# Changing a nanobody against the flagellar chaperone FliS

The target was FliS from Clostridia, a secretion chaperone that binds flagellin before its export. The site consisted of a helical surface, with both hydrophobic and polar side chains, and an adjoining loop.

Target sequence: MNNYGYQNYKQQSISTMTSGELLTLLFDESAKRLTKAEMAVKAENYPEFEACMNRVSEIIRYLDSTLDKTYSIGQEISKLYEYFQFQIARIKAGRNIELIQNLRSMLLDLKNTFKEADRITQAELVKN

Starting nanobody: EVQLVESGGGLVQPGGSLRLSCAASGFTFSKALMGWFRQAPGQEREFVAAIIISLDLTDYSDSAEGRFTISRDNAKNTVYLQMNSLKPEDTGVYFCARLSISRGRISADVWGQGTQVTVSS

Structure prediction before any mutation:
Amino acid sequence: MNNYGYQNYKQQSISTMTSGELLTLLFDESAKRLTKAEMAVKAENYPEFEACMNRVSEIIRYLDSTLDKTYSIGQEISKLYEYFQFQIARIKAGRNIELIQNLRSMLLDLKNTFKEADRITQAELVKN
Amino acid sequence: EVQLVESGGGLVQPGGSLRLSCAASGFTFSKALMGWFRQAPGQEREFVAAIIISLDLTDYSDSAEGRFTISRDNAKNTVYLQMNSLKPEDTGVYFCARLSISRGRISADVWGQGTQVTVSS
Repeated sequence: MNNYGYQNYKQQSISTMTSGELLTLLFDESAKRLTKAEMAVKAENYPEFEACMNRVSEIIRYLDSTLDKTYSIGQEISKLYEYFQFQIARIKAGRNIELIQNLRSMLLDLKNTFKEADRITQAELVKN
Repeated sequence: EVQLVESGGGLVQPGGSLRLSCAASGFTFSKALMGWFRQAPGQEREFVAAIIISLDLTDYSDSAEGRFTISRDNAKNTVYLQMNSLKPEDTGVYFCARLSISRGRISADVWGQGTQVTVSS
């Protein structure tokens, strides 16, 4: 929606959170929930385990919704997020701690990839 | 039409508290990314806090962390900013904004009119 009285200059000079910072927040929250899920399995607190895994799944669905799927890289990342949902289903079915740790590692690796890409993008925006 | 209406500003002494409200209408609130910004006299607007409404997941500026809490009430389509331990440096006009992702950036695409917060003895 374009609010005519306030639309001028959508790119106003203000301090904003970058998309990389948003992604970092989401990946860090997912990693925290996976750590809690592992602890819950060890403590045989299966309701907490299920809640943590469901929360991670919700975050990954939000991440997918932020993708621009008109670009091939967005479609490729969406397939990676689909793979993560498959891994979540396996984790919920088997309560496998190694799979929890692997998913956490993959999410943190992806976070670092987006964080580096954001740093490069911010340097390019300054030139424009 | 999309509207954001802030309220709850006022005059408060240092160390005091205020609760700002931002009533939203005209869009799907539950899917929104919302934020609070502030503008001191002679300064540019600066980020204070943000919330992903669907996830109830929050982020804060360094100056807000530990003193301010952003929250939401989905039933009322309202975002709040609870401000505690207020300092004179917190004086300014506080704006609610709906945020969007564009060209690798998160920026405001709708602003409220703002509410004045004044912290002085």

All structures and binding effects described here were computed, and none was measured. Each design was made from the running best and compared with it. Residues are numbered sequentially along each chain, without an antibody numbering scheme. The starting nanobody had no reliable placement on FliS.

## Asp56Trp/Ala108Tyr

Asp56Trp/Ala108Tyr was predicted to destabilize the complex. The changes put large aromatic side chains into the nanobody's CDR2 and CDR3 loops, but its placement stayed uncertain, and neither change could be blamed individually.

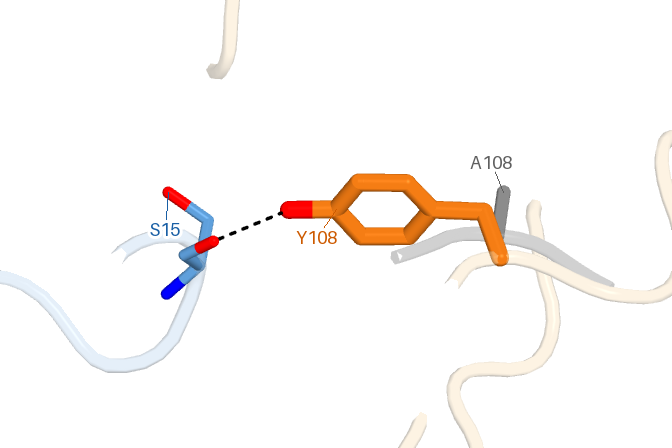
Ala108Tyr near target Ser15, with the old binder laid onto the new pose, the old side chain in gray, the new one in orange and the target in blue. Throughout, dashed lines are the polar contacts of just the one model drawn; only those that persist from model to model count as bonds in the text.

## Leu33Tyr

Leu33Tyr reduced predicted binding. This CDR1 change swapped an aliphatic side chain for a larger ring bearing a hydroxyl. With no dependable pose before or after, contacts could not explain the loss.

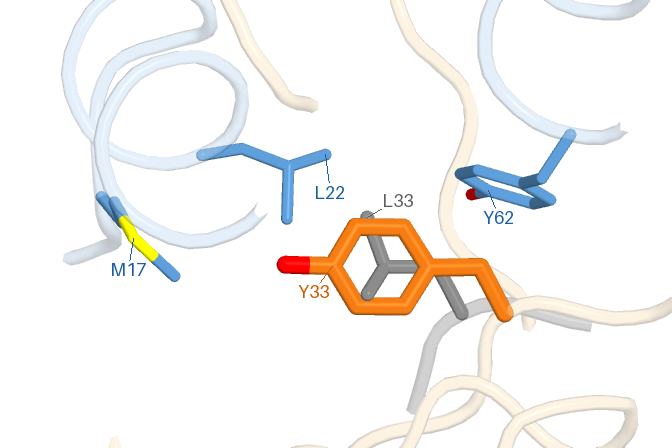
Leu33Tyr with target Met17, Leu22 and Tyr62.

## Leu57Pro

The calculation disfavored Leu57Pro. Proline restricts the backbone and removes an amide hydrogen, which may have suited CDR2 poorly, although the binding mode remained unresolved.

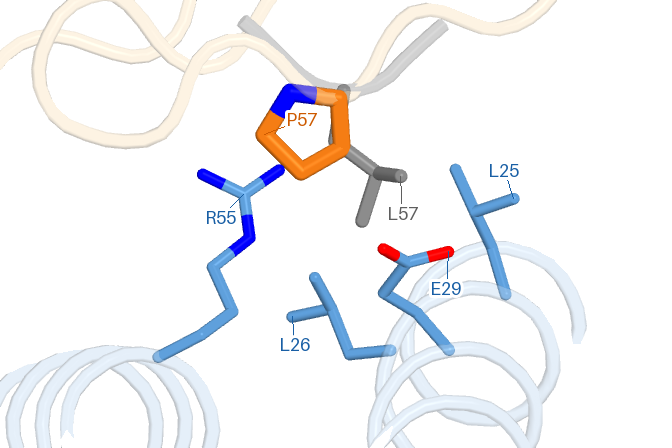
Leu57Pro with target Leu25, Leu26, Glu29 and Arg55.

## Gly104Asn

Gly104Asn gave a predicted loss. It added a polar side chain at a flexible point in CDR3, and the nanobody still had no well-defined position on FliS.

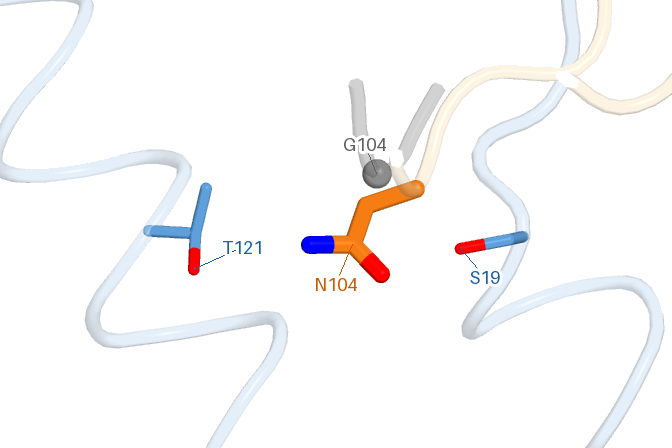
Gly104Asn near target Ser19 and Thr121.

## Gly104Gln

With Gly104Gln, predicted binding was also weaker. The longer amide did not settle the pose either, hinting that this position preferred glycine's small size or flexibility. The starting nanobody remained the running best.

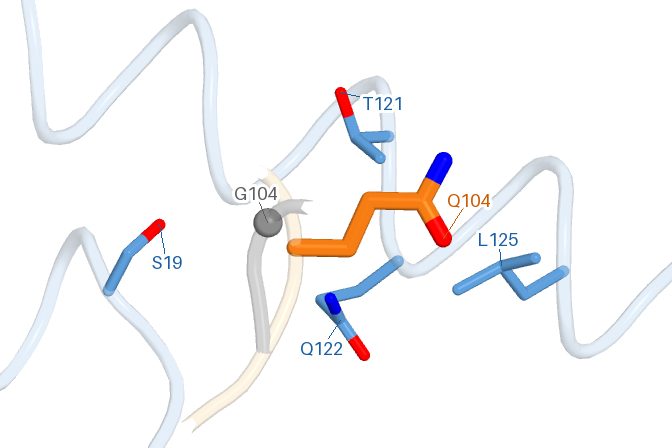
Gly104Gln with target Ser19, Thr121, Gln122 and Leu125.

## Arg98His/Ala108Gln

Arg98His/Ala108Gln was disfavored by the calculation. The pair made CDR3 less positive and added an amide, but the model was too uncertain to trace the result to any contact.

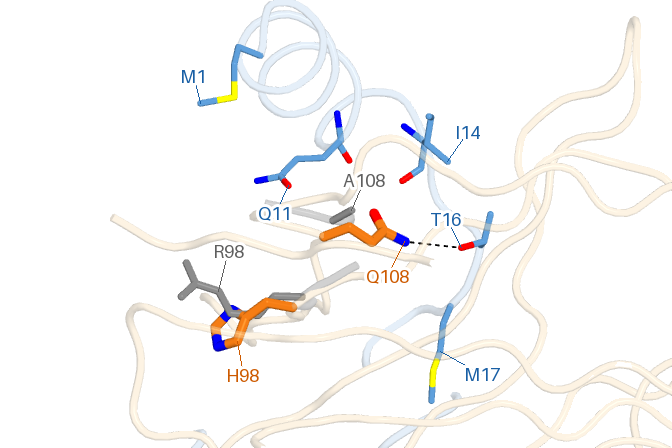
Arg98His/Ala108Gln with target Gln11, Ile14, Thr16 and Met17.

## Leu57Phe

Leu57Phe was predicted to stabilize the complex and became the running best. The nanobody now took up a credible pose, with Phe57 in CDR2 resting against target Leu25, Leu26 and Glu29. A broad aromatic ring probably covered this largely hydrophobic stretch of helix better than leucine or proline could.

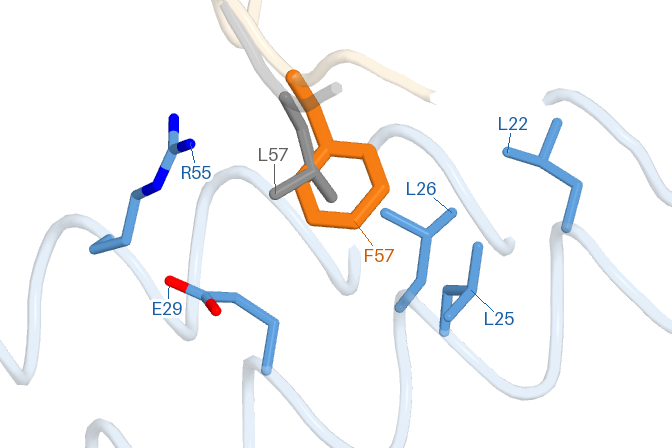
Leu57Phe with target Leu22, Leu25, Leu26 and Glu29.

## Ser107Thr

Ser107Thr left predicted binding essentially unchanged. Both versions of this CDR3 residue lay against target Ser13, so the extra methyl group found no new partner. The running best kept serine.

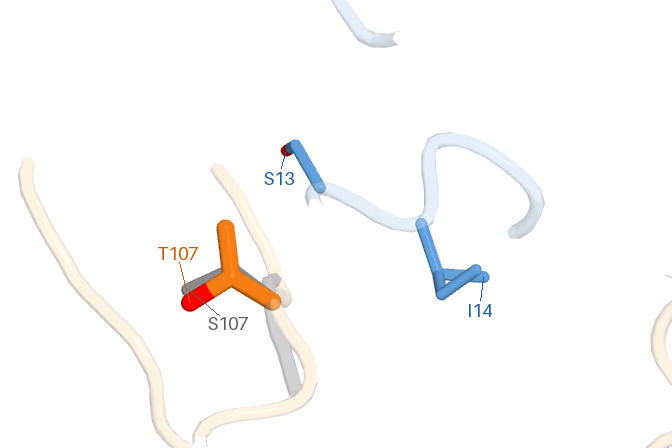
Ser107Thr beside target Ser13 and Ile14.

## Ile106Tyr

Predicted binding was reduced by Ile106Tyr. In CDR3, Ile106 had nestled against target Met17, Thr18, Ser19 and Leu22, where the loop meets a helix. With tyrosine the pose became unreliable, suggesting that the ring was too bulky for this corner.

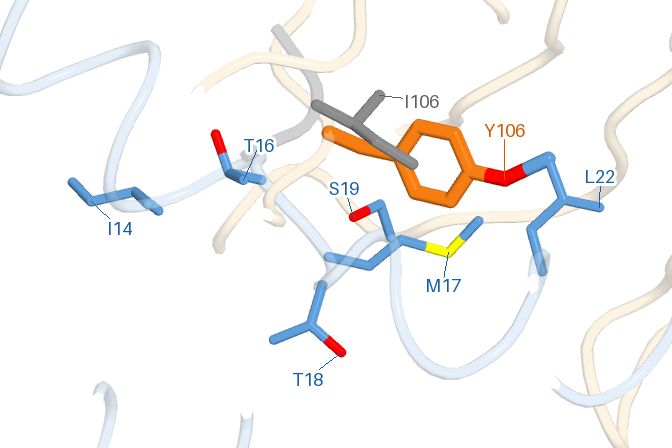
Ile106Tyr with target Met17, Thr18, Ser19 and Leu22.

## Ile52Leu

Ile52Leu caused a large predicted loss. Ile52 in CDR2 had contacted target Leu26 and Tyr62, and after the change the nanobody could no longer be placed with confidence. The two side chains are isomers, so the position of the branch probably mattered more than hydrophobicity alone.

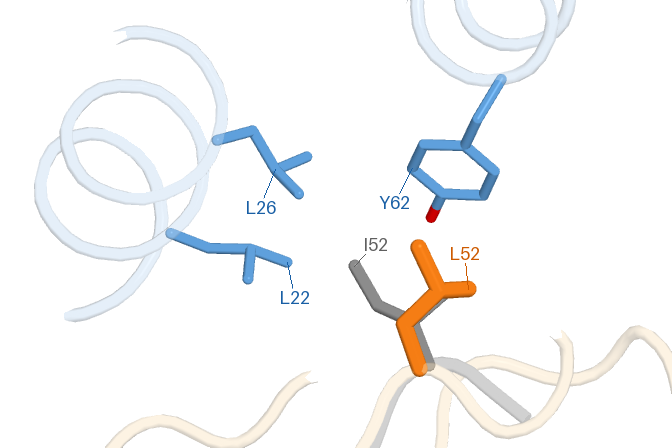
Ile52Leu with target Leu22, Leu26 and Tyr62.

## Asp59Tyr/Ser107Thr

Asp59Tyr/Ser107Thr improved predicted binding, and both changes were carried forward. In CDR2, Asp59 had met only target Leu25, whereas Tyr59 also reached Met17 and Leu22. Thr107 left target Ser13 and just grazed Ile14. Elsewhere, binder Ile106 gained a backbone hydrogen bond with target Met17, while binder Phe47 lost contact with that methionine.

Replacing a charge with a ring beside hydrophobic residues was the likelier cause, since Ser107Thr alone had been neutral, but Asp59Tyr was not tested by itself.

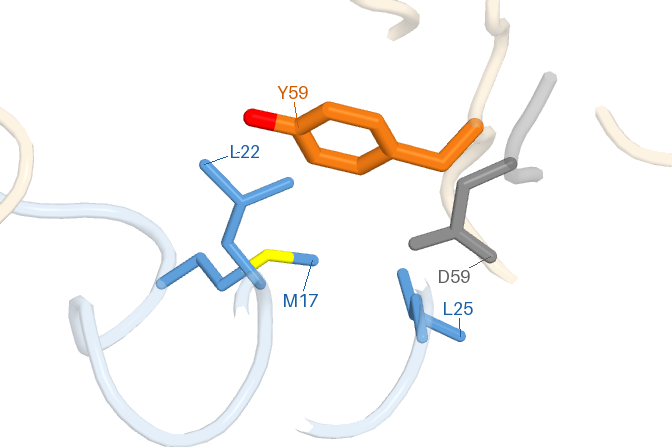
Asp59Tyr with target Met17, Leu22 and Leu25.

## Gly104Leu

Gly104Leu was predicted to destabilize the complex. Gly104 had hydrogen-bonded through its backbone to target Ser19. Leucine kept those bonds and reached target Thr121, and the backbone of binder Arg105 also bonded to Ser19. The contacts therefore did not explain the loss, though a preference for glycine's backbone freedom would fit the asparagine and glutamine results too.

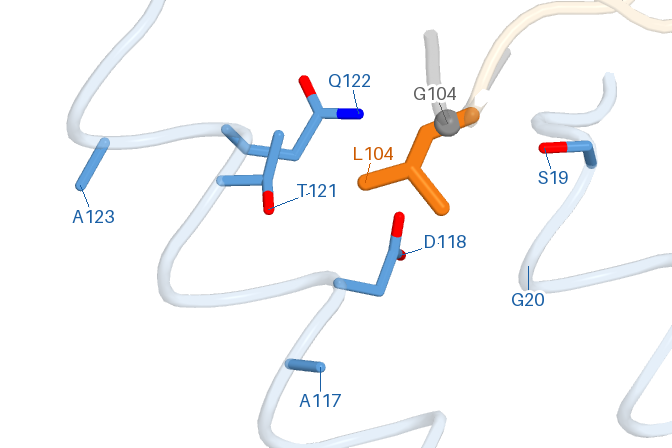
Gly104Leu with target Ser19, Gly20, Thr121 and Gln122.

## Arg105Gly

Arg105Gly weakened predicted binding. The CDR3 arginine had only brushed target Ser13, Ser15, Met17 and Ser19, and glycine made similarly faint contact with Thr18 and Ser19. Binder Ile101 gained packing against target Ser19 and Leu22, but binder Gly104 lost its bond to the Ser19 backbone. A second consecutive glycine may have left CDR3 too loose.

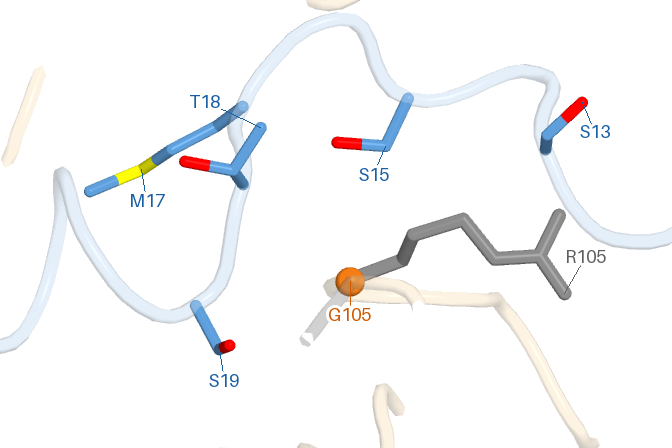
Arg105Gly with target Ser13, Ser15, Met17, Thr18 and Ser19.

## Ile106Val

The calculation favored Ile106Val, making it the running best. Valine kept packing against target Met17 and Leu22 but gave up Thr18 and Ser19. Its backbone retained the bond with Met17 and traded a hydrogen bond to target Ser15 for bonding with Thr16.

Binder Tyr59 also gained a hydrogen bond to Thr16, binder Leu99 packed against that threonine, and binder Arg105 bonded to Ser15. In contrast to tyrosine, the smaller side chain may have let the target loop settle more closely along CDR3.

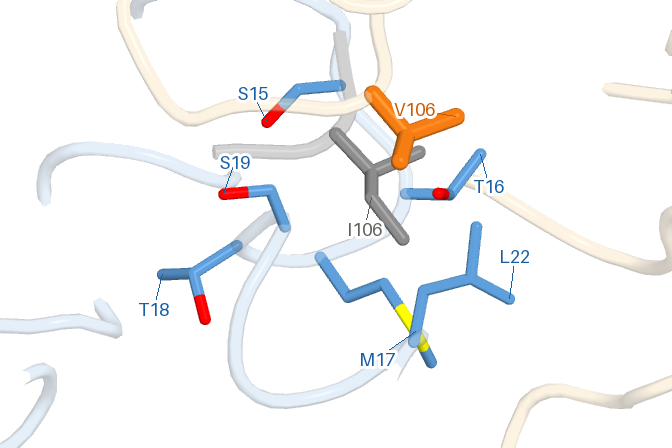
Ile106Val with target Ser15 through Ser19 and Leu22.

## Ile101Leu/Arg105Asn

Ile101Leu/Arg105Asn, both in CDR3, produced a predicted loss. Leu101 kept isoleucine's contact with target Thr66 and added Leu22, while binder Thr107 gained packing against target Ile14. Asn105 still touched target Ser15 but lacked arginine's hydrogen bond to it, bonding through its backbone to Ser19 instead. Losing the Ser15 bond may have mattered, but the two changes could not be separated.

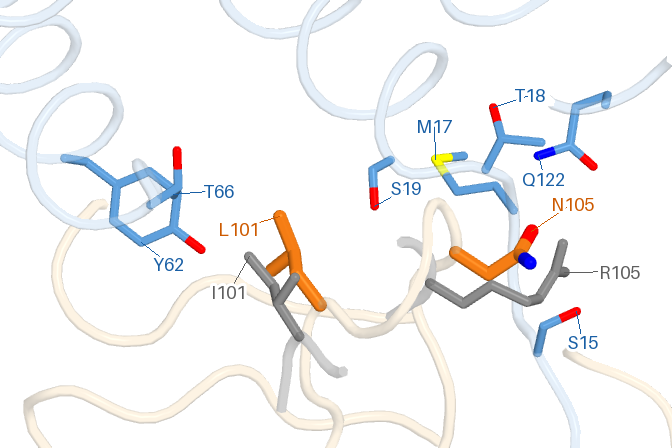
Ile101Leu/Arg105Asn with target Ser15, Ser19, Tyr62 and Thr66.

## Tyr59Val

Predicted binding was weaker with Tyr59Val. Tyrosine had spanned target Thr16, Met17, Leu22 and Leu25 and hydrogen-bonded to Thr16, whereas valine reached only Leu25. Binder Leu99 also lost contact with Thr16, and binder Ala108 lost its backbone bond with target Ile14. The position seemed to need enough reach to bridge helix and loop.

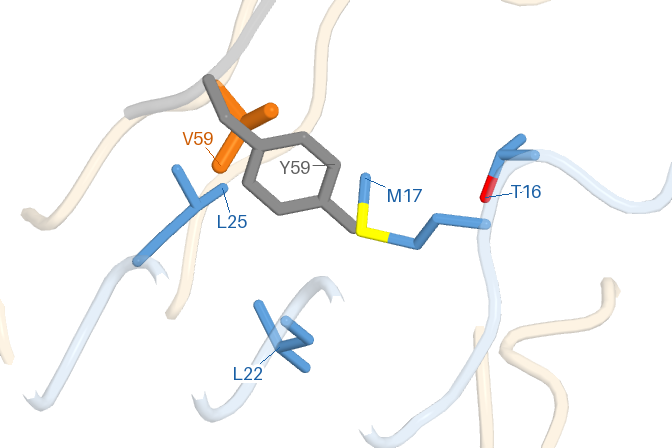
Tyr59Val with target Thr16, Met17, Leu22 and Leu25.

## Ile52Leu, revisited

Made on the newer running best, Ile52Leu again greatly reduced predicted binding. Leucine still touched target Leu26 and Tyr62, but the pose shifted. Hydrogen bonds from binder Tyr59 to target Thr16 and from binder Arg105 to target Ser15 disappeared, suggesting that isoleucine's shape helped align the wider interface.

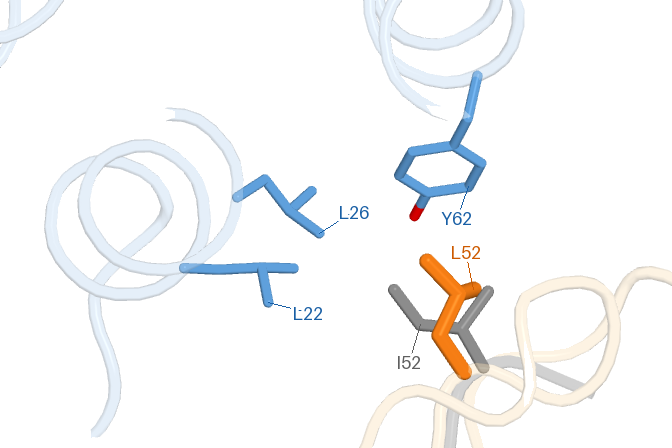
Ile52Leu beside target Leu22, Leu26 and Tyr62.

## Lys31Glu

Lys31Glu brought a predicted gain and was kept. Neither lysine nor glutamate at this CDR1 position made lasting contact with FliS, although binder Thr107 gained packing against target Ile14. The charge reversal may have acted indirectly, but the contacts did not show how.

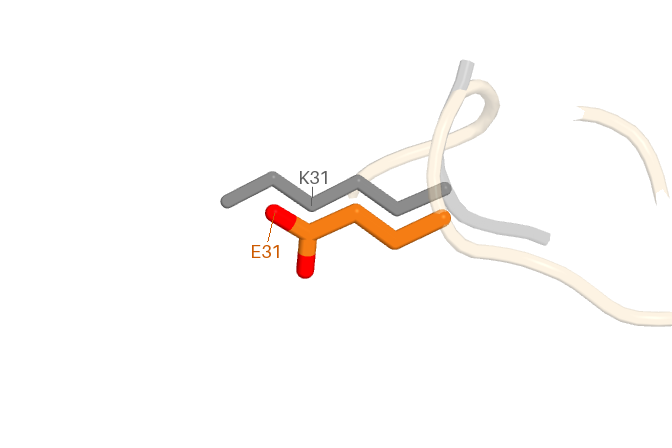
Lys31Glu, with no target residue close enough to be drawn.

## The resulting nanobody

The best design overall was Lys31Glu/Leu57Phe/Asp59Tyr/Ile106Val/Ser107Thr. Its predicted binding was far stronger than that of the starting nanobody, and its modelled interface was well defined.

Final sequence: EVQLVESGGGLVQPGGSLRLSCAASGFTFSEALMGWFRQAPGQEREFVAAIIISLDFTYYSDSAEGRFTISRDNAKNTVYLQMNSLKPEDTGVYFCARLSISRGRVTADVWGQGTQVTVSS

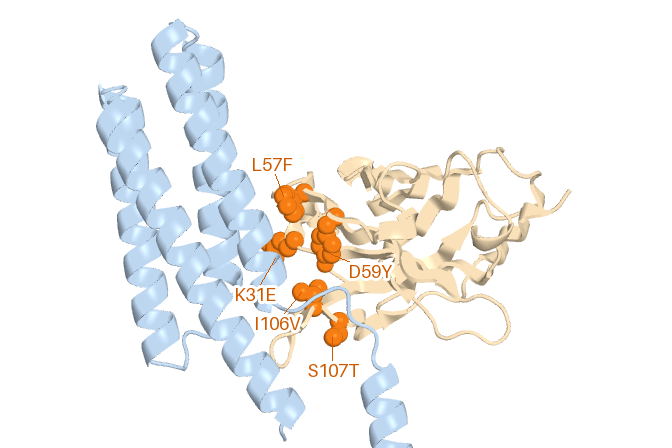
The whole final complex, with FliS in pale blue, the nanobody in pale orange and the side chains that differ from the start as orange spheres.

## What FliS wants from a binder

Against the helices, the predictions favored a hydrophobic CDR2. That meant an aromatic Phe57 over target Leu25 and Leu26, a beta-branched Ile52 against target Leu26 and Tyr62, and a long Tyr59 bridging to target Thr16. Binder Leu55, never varied, lay against target Glu58, Ile59 and Tyr62.

Along the target loop, they favored a CDR3 that paired backbone to backbone: binder Gly104 with target Ser19, a compact Val106 with target Thr16 and Met17, and Ala108 with target Ile14. Binder Arg105 added a hydrogen bond to target Ser15, and framework residues Phe37, Arg45, Phe47 and Trp111 together cradled target Ile14 and Thr16. Away from the interface, glutamate was preferred to lysine at binder position 31.

The predictions argued against replacing Gly104, and against leucine at 52, proline at 57, a short side chain at 59, glycine at 105 or a bulky ring at 106. Extra contacts alone did not ensure a predicted gain: the favored designs covered the hydrophobic helical surface while keeping CDR3 hydrogen-bonded to the target loop.